# Shaping a minibinder against a HigA antitoxin

A tryptophan, presenting its broad ring from a helix, is the most distinctive residue of this site. It belongs to a HigA-family addiction module antidote protein from Gammaproteobacteria, and the surface around it combines helices with an extended N-terminal loop.

Target sequence: MMIHEPLHPGVILKDVLIDGTGLSISEAADRLGITRTTLSRLLNQHAGISPEMALRLSRFLNTSIDMWINLQSQYDIWNVKQNATNINIIPLERNVV

The starting design is a helical minibinder of 77 residues: QDEELTVEIKYRLWKSIKKRYKEVKKELKKKDKDDDEKEKKRLKQYLKVLKQALKEAEEYRDKNPEEFEKVEKELDQ

Structure prediction before any mutation:
């Protein structure tokens, strides 16, 4: 693992849903109420976990919704900070003369 | 049926989170020897998130210890 890159939560889901379970991607997608393509994109880190997806995962896996939201948030924060030099916002409190 | 699949899924979830927690904890210890305060702060926050997730997974394991041991033997050989 890169020391500065948070793990995309799709890696955890892939560990759970791939190899040696009796559950195919298609079966997992059906139980989650989504398409196989949607789930595949998440497992291959081509999509993030939306709040709705976090709810679906929490109910399917019997976890808190916060677990998925927080994992995704750590990845999203890292990802957006990679582009922070291109985002120039003057803070509201910075205009003190 | 769904009970057996449920235990296997929960075991895999616990094992995956535990692995990630240990990896991040190891990286944080390496960074304690460096003067990279931003990276240490980031790793501490990520570790906090993983620790909470691990706590949740361990609650299920602690309530189902015999089932987890059986699955571990089947999967890890």
């Amino acid at each position: 693992m890169m020391i500065h890159e948070p793990l995309h939560p799709g890696v955890i889901l892939k560990d759970v849903l791939i190899d040696g379970t009796g559950l195919s991607i298609s079966e997992a997608a059906d139980r989650l109420g989504i398409t196989r393509t949607t789930l595949s994109r998440l497992l291959n880190q081509h999509a993030g976990i939306s709040p709705e997806m976090a709810l679906r995962l929490s109910r399917f896996l019997n976890t808190s919704i916060d677990m998925w939201i927080n994992l995704q948030s750590q990845y999203d924060i890292w990802n957006v900070k990679q582009n922070a030099t291109n985002i120039n916002i003057i803070p509201l409190e910075r205009n003190v003369v | 049926q769904d009970e057996e699949l449920t235990v296997e899924i929960k075991y895999r979830l616990w094992k995956s989170i535990k692995k990630r927690y240990k990896e991040v904890k190891k990286e944080l210890k390496k960074k304690d020897k460096d003067d990279d305060e931003k990276e240490k702060k980031r790793l501490k926050q990520y570790l906090k998130v993983l620790k909470q997730a691990l706590k949740e997974a361990e609650e299920y394991r602690d309530k189902n210890p015999e089932e987890f041991e059986k699955v571990e033997k089947e999967l890890d050989q």

Nothing here is measured at the bench: the structures and all effects on binding are a model's predictions. Each variant is built on the running best and compared with it. Changes are always to the binder, and the residues they touch are the target's.

## Variant 1: Lys10 to His, Ser16 to Leu

In the binder's first helix, Lys10 hydrogen-bonds to the backbone of target Leu61 and Asn62, while Ser16 hydrogen-bonds to and rests against Asp15.

The pair brings a predicted gain and is carried forward. His10 keeps the backbone bonds, and Leu16 gives up its hydrogen bond to pack on target Ile12 and Asp15. Binder Arg12 also gains a salt bridge to Asp15. Covering the nonpolar Ile12 plausibly helps, although neither change is tested alone.

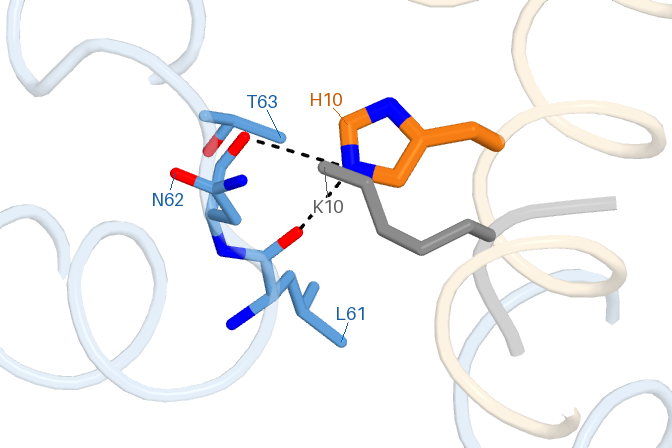
Lys10 to His beside target Leu61, Asn62 and Thr63, with the old side chain gray, the new one orange and target residues blue. Only one of the repeated predictions is pictured each time, with dashes for its possible hydrogen bonds; the text goes by what most predictions agree on, which may be fewer bonds.

## Variant 2: Leu16 to Ala, Val49 to Gln

Leu16 lies against target Ile12 and Asp15. Val49, in the second helix, packs on Asn70, Leu71 and Gln74.

Predicted binding is far weaker, and the running best stands. No reliable bound arrangement emerges, so new contacts cannot be described. Shrinking one nonpolar side chain and making another polar may remove too much packing.

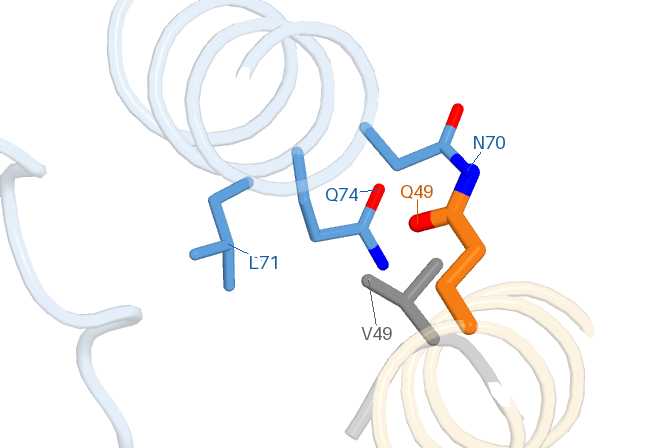
Val49 to Gln, with target Asn70, Leu71 and Gln74.

## Variant 3: Lys38 to Glu

Lys38, in the second helix, has no lasting contact with the target.

Reversing its charge gives a predicted gain, and Glu38 joins the running best. It forms a salt bridge with target Lys81. The likely reason is that an attractive pair replaces neighboring positive charges.

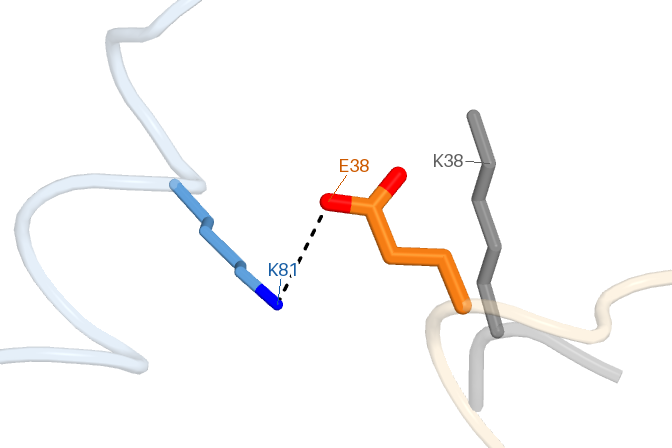
Lys38 to Glu, with target Lys81.

## Variant 4: Arg42 to Phe

From the second helix, Arg42 hydrogen-bonds to the backbone of target His4 and leans on Trp78.

Predicted binding is essentially unchanged, so Arg42 stays. The phenyl ring packs on target Pro6, Ile77 and Trp78, and binder Leu43 meets His4. Added nonpolar contact seems to offset the missing hydrogen bond.

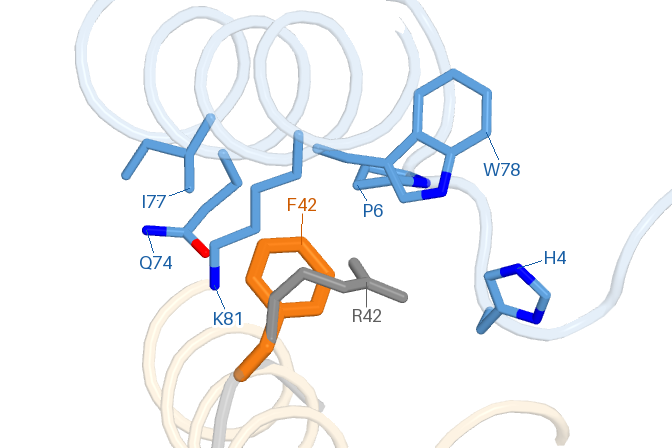
Arg42 to Phe among target His4, Pro6, Gln74, Ile77, Trp78 and Lys81.

## Variant 5: Leu13 to Ile

Leu13, in the first helix, touches target Val16 and Met67.

With the isomer, predicted binding is stronger, and the change is kept. Ile13 retains only Met67, but binder Thr6 now reaches Asn62, His10 reaches Thr63 and Ile17 reaches Leu71. Binder Ile9 leaves Thr21, and His10 loses its bond to Leu61. Branching nearer the backbone may let the whole helix settle more favorably.

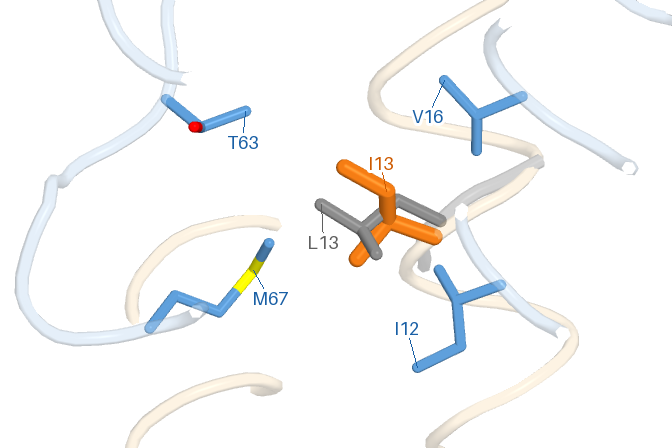
Leu13 to Ile, with target Ile12, Val16, Thr63 and Met67.

## Variant 6: Val49 to Glu, Ala53 to Pro

These positions lie a turn apart in the second helix. Val49 contacts target Asn70, Leu71 and Gln74, and Ala53 sits on Met67.

The result is a large predicted loss, and both are discarded. The binder shifts, placing Glu49 against Gln74 and Ile77 and Pro53 against Leu71, while binder Tyr46 leaves Gln74. Proline disrupts helical hydrogen bonding, and a charge is costly to bury, so either could be responsible.

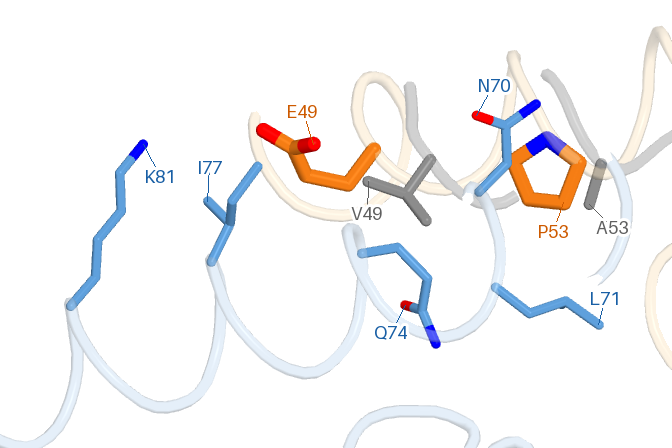
Val49 to Glu and Ala53 to Pro, with the old binder laid onto the new pose, near target Asn70, Leu71, Gln74, Ile77 and Lys81.

## Variant 7: Leu5 to Phe, Arg12 to Lys

Early in the first helix, Leu5 touches target Thr21. Arg12 forms a salt bridge with Asp15 and lies along Val16, Asp19 and Gly20.

Predicted binding is weaker, and neither change is kept. Phe5 still touches Thr21, and Lys12 preserves the salt bridge but loses Asp19. Lysine may cover this surface less well than arginine's flat guanidinium group, though Phe5 could share the cost.

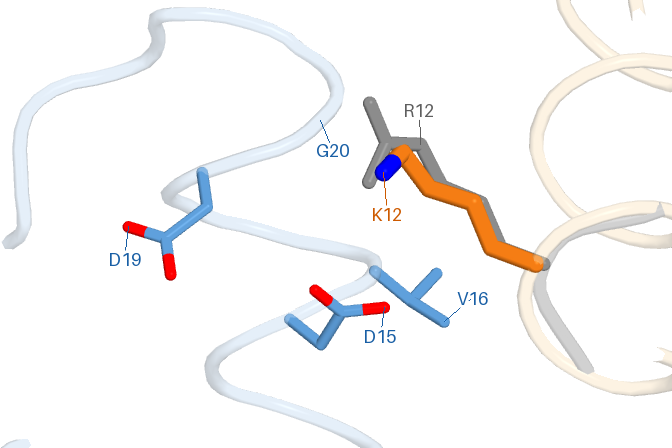
Arg12 to Lys, with target Asp15, Val16, Asp19 and Gly20.

## Variant 8: Glu23 to Met, Tyr46 to Ile

Glu23, in the first helix, rests on target Ile3. Tyr46, in the second, packs on Pro6 and Gln74 and hydrogen-bonds to the backbone of Leu7.

A large predicted loss leaves the running best in place. Met23 maintains the Ile3 contact, whereas Ile46 merely grazes Gln74. The missing tyrosine is the likelier cause, since isoleucine has neither its reach nor its hydroxyl.

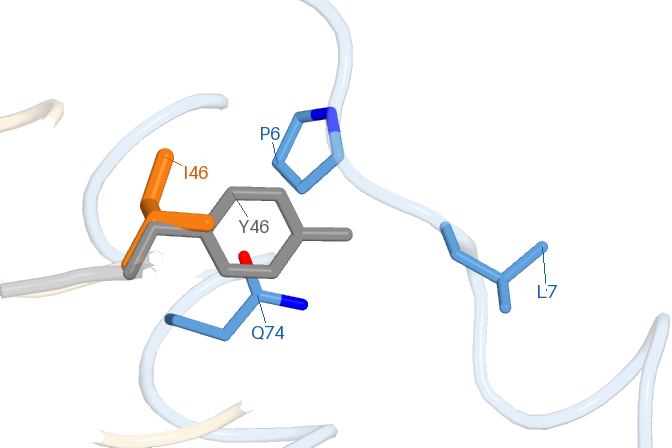
Tyr46 to Ile, with target Pro6, Leu7 and Gln74.

## Variant 9: Glu8 to Asp, Arg12 to Lys

Glu8, in the first helix, just brushes target Gly20. A turn later, Arg12 pairs with Asp15 and covers Val16, Asp19 and Gly20.

This combination is dropped, as predicted binding is much weaker. Asp8 makes no stable contact, and Lys12 again loses Asp19. Binder Thr6 leaves Asn62 and Glu27 leaves Ile3, though His10 regains its bond to Leu61. Aspartate's poorer helix propensity may compound a cost from the lysine.

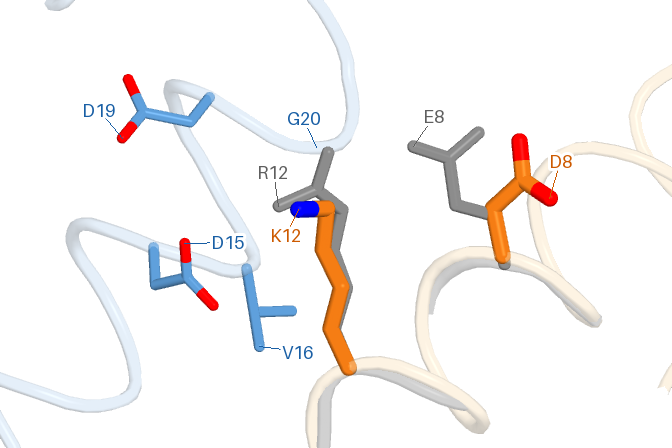
Arg12 to Lys and Glu8 to Asp, near target Asp15, Val16, Asp19 and Gly20.

## Variant 10: Glu8 to Lys

This time Glu8, with its light touch on target Gly20, changes alone.

There is a predicted loss, so the glutamate remains. Lys8 finds no steady partner. Binder Thr6, His10 and Glu27 lose packing on Asn62, Thr63 and His4, respectively, while Ile9 regains Thr21 and His10 its bond to Leu61. These contacts offer no clear explanation, but Glu8 may help position the neighboring Arg12, a role lysine would not fill.

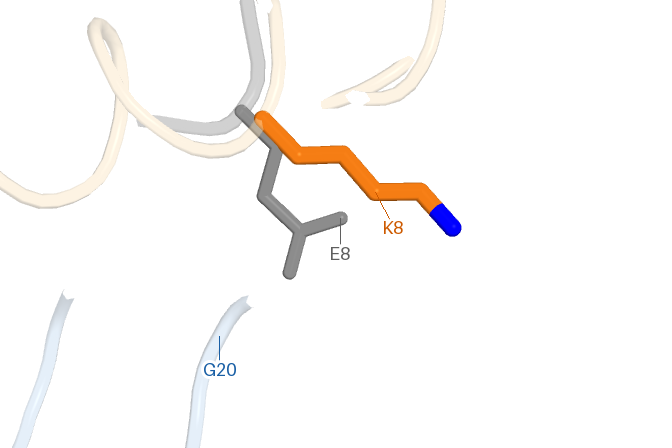
Glu8 to Lys, with target Gly20.

## Variant 11: Arg12 to Met, Glu56 to Gln

Arg12 bridges to target Asp15 and spans Val16, Asp19 and Gly20. Glu56, in the second helix, packs on Ser64 and hydrogen-bonds to its side chain and backbone.

Removing both charges causes a large predicted loss, and the variant is set aside. Gln56 preserves the Ser64 contacts, but Met12 holds only Val16 and Gly20, and binder Ile17 leaves Leu71. The broken salt bridge is the leading suspect, although neutral Gln56 may also form weaker hydrogen bonds.

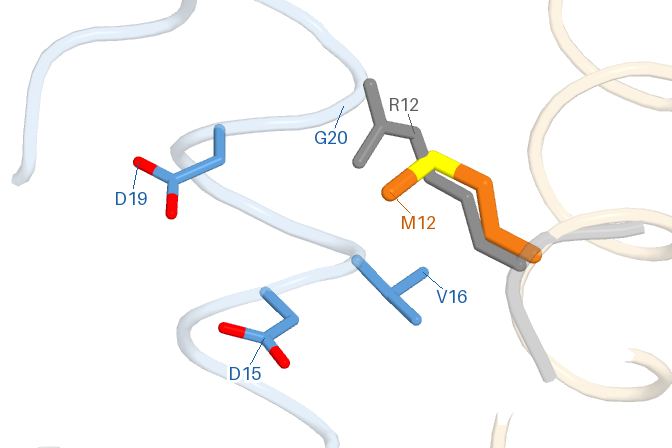
Arg12 to Met, with target Asp15, Val16, Asp19 and Gly20.

## Variant 12: Arg20 to Glu, Phe68 to Trp

Arg20, in the first helix, hydrogen-bonds to the backbone of target Ile3 and Glu5 and packs on Ile3 and Leu7. Phe68, in the third helix, has no persistent target contact.

Together they yield a predicted gain and become part of the running best. Glu20 hydrogen-bonds to His4 and the backbone of Leu7, on which it also packs. Binder Val24 and Glu39 engage the same loop as Glu27 lets go. A carboxylate may suit the loop's hydrogen-bond donors, but the binder's Trp68, still without target contact, could contribute through the fold.

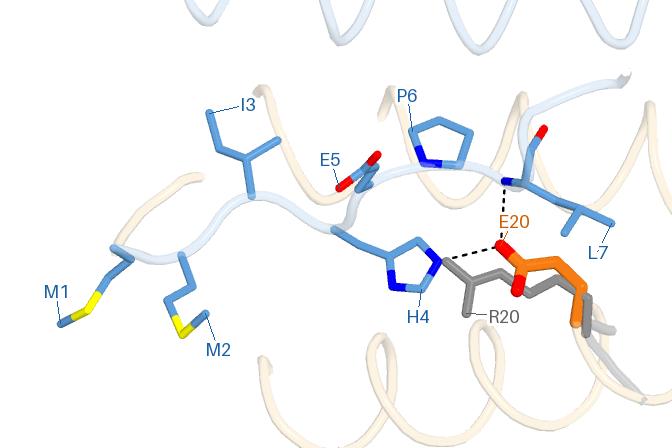
Arg20 to Glu beside the target loop from Met1 to Leu7.

## Variant 13: Arg42 to Phe

In this new setting, Arg42 bonds to the backbone of target His4 and packs on Ile77 and Trp78.

Predicted binding holds level, and arginine is retained. Phe42 contacts Met2, Pro6, Ile77 and Trp78, but both position 42 and binder Glu39 lose their bonds to the His4 backbone. Packing again appears to balance lost polar contacts.

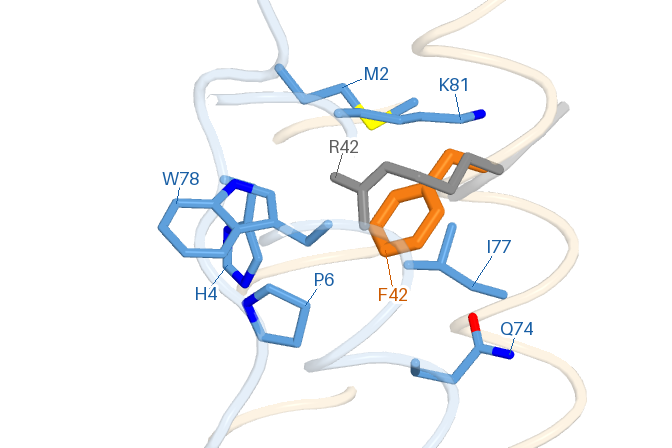
Arg42 to Phe among target Met2, His4, Pro6, Gln74, Ile77, Trp78 and Lys81.

## Variant 14: Arg12 to Met, Ile13 to Asn

Arg12 pairs with target Asp15 and touches Val16 and Gly20. Its neighbor Ile13 packs on Met67.

Predicted binding is far weaker, so neither is carried forward. Met12 lies along Asp15, Val16, Asp19 and Gly20 without a salt bridge. Asn13 still meets Met67, but binder Ile17 leaves Leu71 and Ala53 leaves Met67. The lost charge pair and an amide on a nonpolar patch probably both matter.

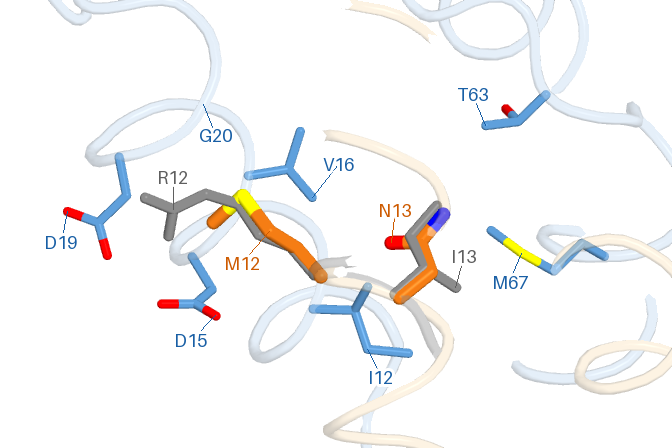
Arg12 to Met and Ile13 to Asn, with target Ile12, Asp15, Val16, Asp19, Gly20, Thr63 and Met67.

## Variant 15: Val24 to Ala

Val24, in the first helix, packs on target His4.

Trimming it makes little predicted difference, and valine stays. Ala24 still touches His4, now joined by binder Glu27, while Arg42 trades its bond to the His4 backbone for one to Gln74. Valine's extra bulk seems dispensable.

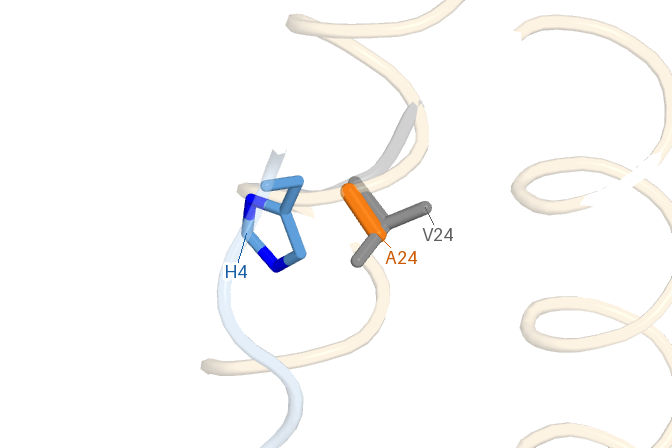
Val24 to Ala, with target His4.

## Variant 16: Leu5 to Gln, Arg42 to Phe

Leu5 now only skims target Gly20. Arg42 bonds to the His4 backbone and rests on Ile77 and Trp78.

The predicted effect is neutral, and the running best stands. Gln5 grazes Thr21, and Phe42 packs on Met2, Pro6, Gln74, Ile77 and Trp78. Binder Tyr60 gains a bond to the Asn62 backbone, while Glu39 loses its bond to His4 and Tyr46 its packing there. The exchanges apparently cancel.

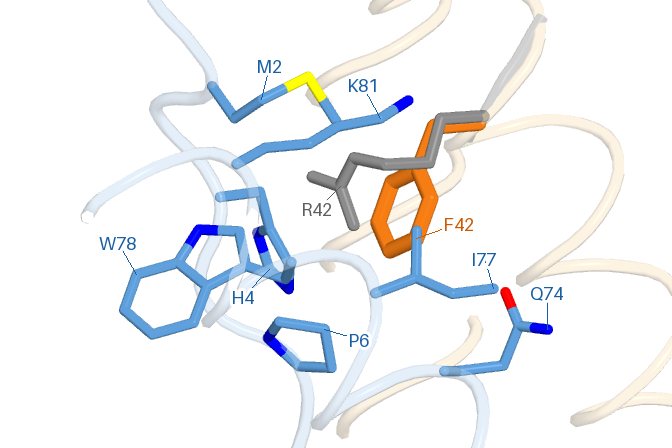
Arg42 to Phe, with target Met2, His4, Pro6, Gln74, Ile77, Trp78 and Lys81.

## Variant 17: Tyr60 to Val

Tyr60, late in the second helix, makes only glancing contact with target Asn62.

No appreciable change in binding is predicted, and tyrosine is kept. Val60 has no steady target contact, suggesting that the ring contributes little.

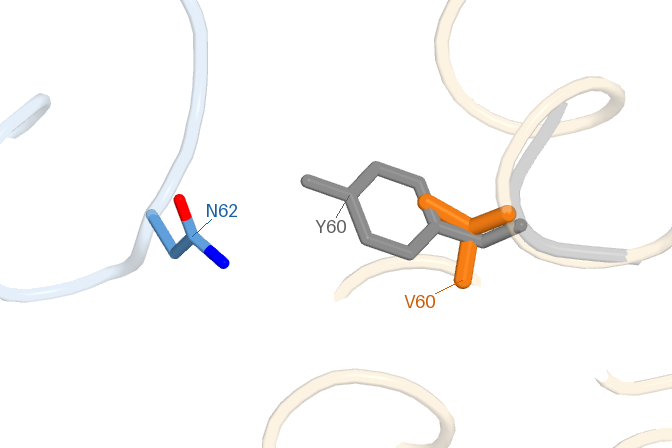
Tyr60 to Val, with target Asn62.

## What the target asks of a binder

The best design overall is variant 12, which carries His10, Ile13, Leu16, Glu20, Glu38 and Trp68. Its predicted binding is far stronger than the starting design's, and its interface is modelled with confidence.

Final sequence: QDEELTVEIHYRIWKLIKKEYKEVKKELKKKDKDDDEEEKKRLKQYLKVLKQALKEAEEYRDKNPEEWEKVEKELDQ

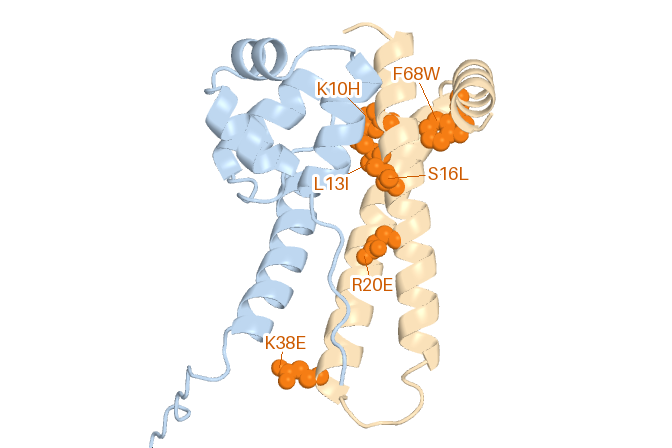
The final complex, with the target pale blue, the binder pale orange and side chains that differ from the start as orange spheres.

The predictions favor a nonpolar center. Binder Ile13 and Ala53 meet target Met67, Leu16 and Ile17 cover Ile12, and compact Val49 fits against Asn70 and Gln74. Around this center, they favor matched charges: binder Arg12 opposite target Asp15, and Glu38 opposite Lys81.

The target's loops appear to want hydrogen-bonding partners. Binder Glu20 and Tyr46 engage the Leu7 backbone, with the tyrosine ring also packing on Pro6. Binder His10 bonds to the Asn62 backbone, and Glu56 to Ser64. Beside target Trp78, binder position 42 accepts either arginine or phenylalanine, and positions 24 and 60 tolerate smaller side chains.

The predictions disfavor lysine at binder position 8. They also argue against replacing Arg12 or Tyr46, shrinking Leu16, making position 13 or 49 polar, and putting proline at 53, although these warnings all rest on paired changes whose separate costs are unknown.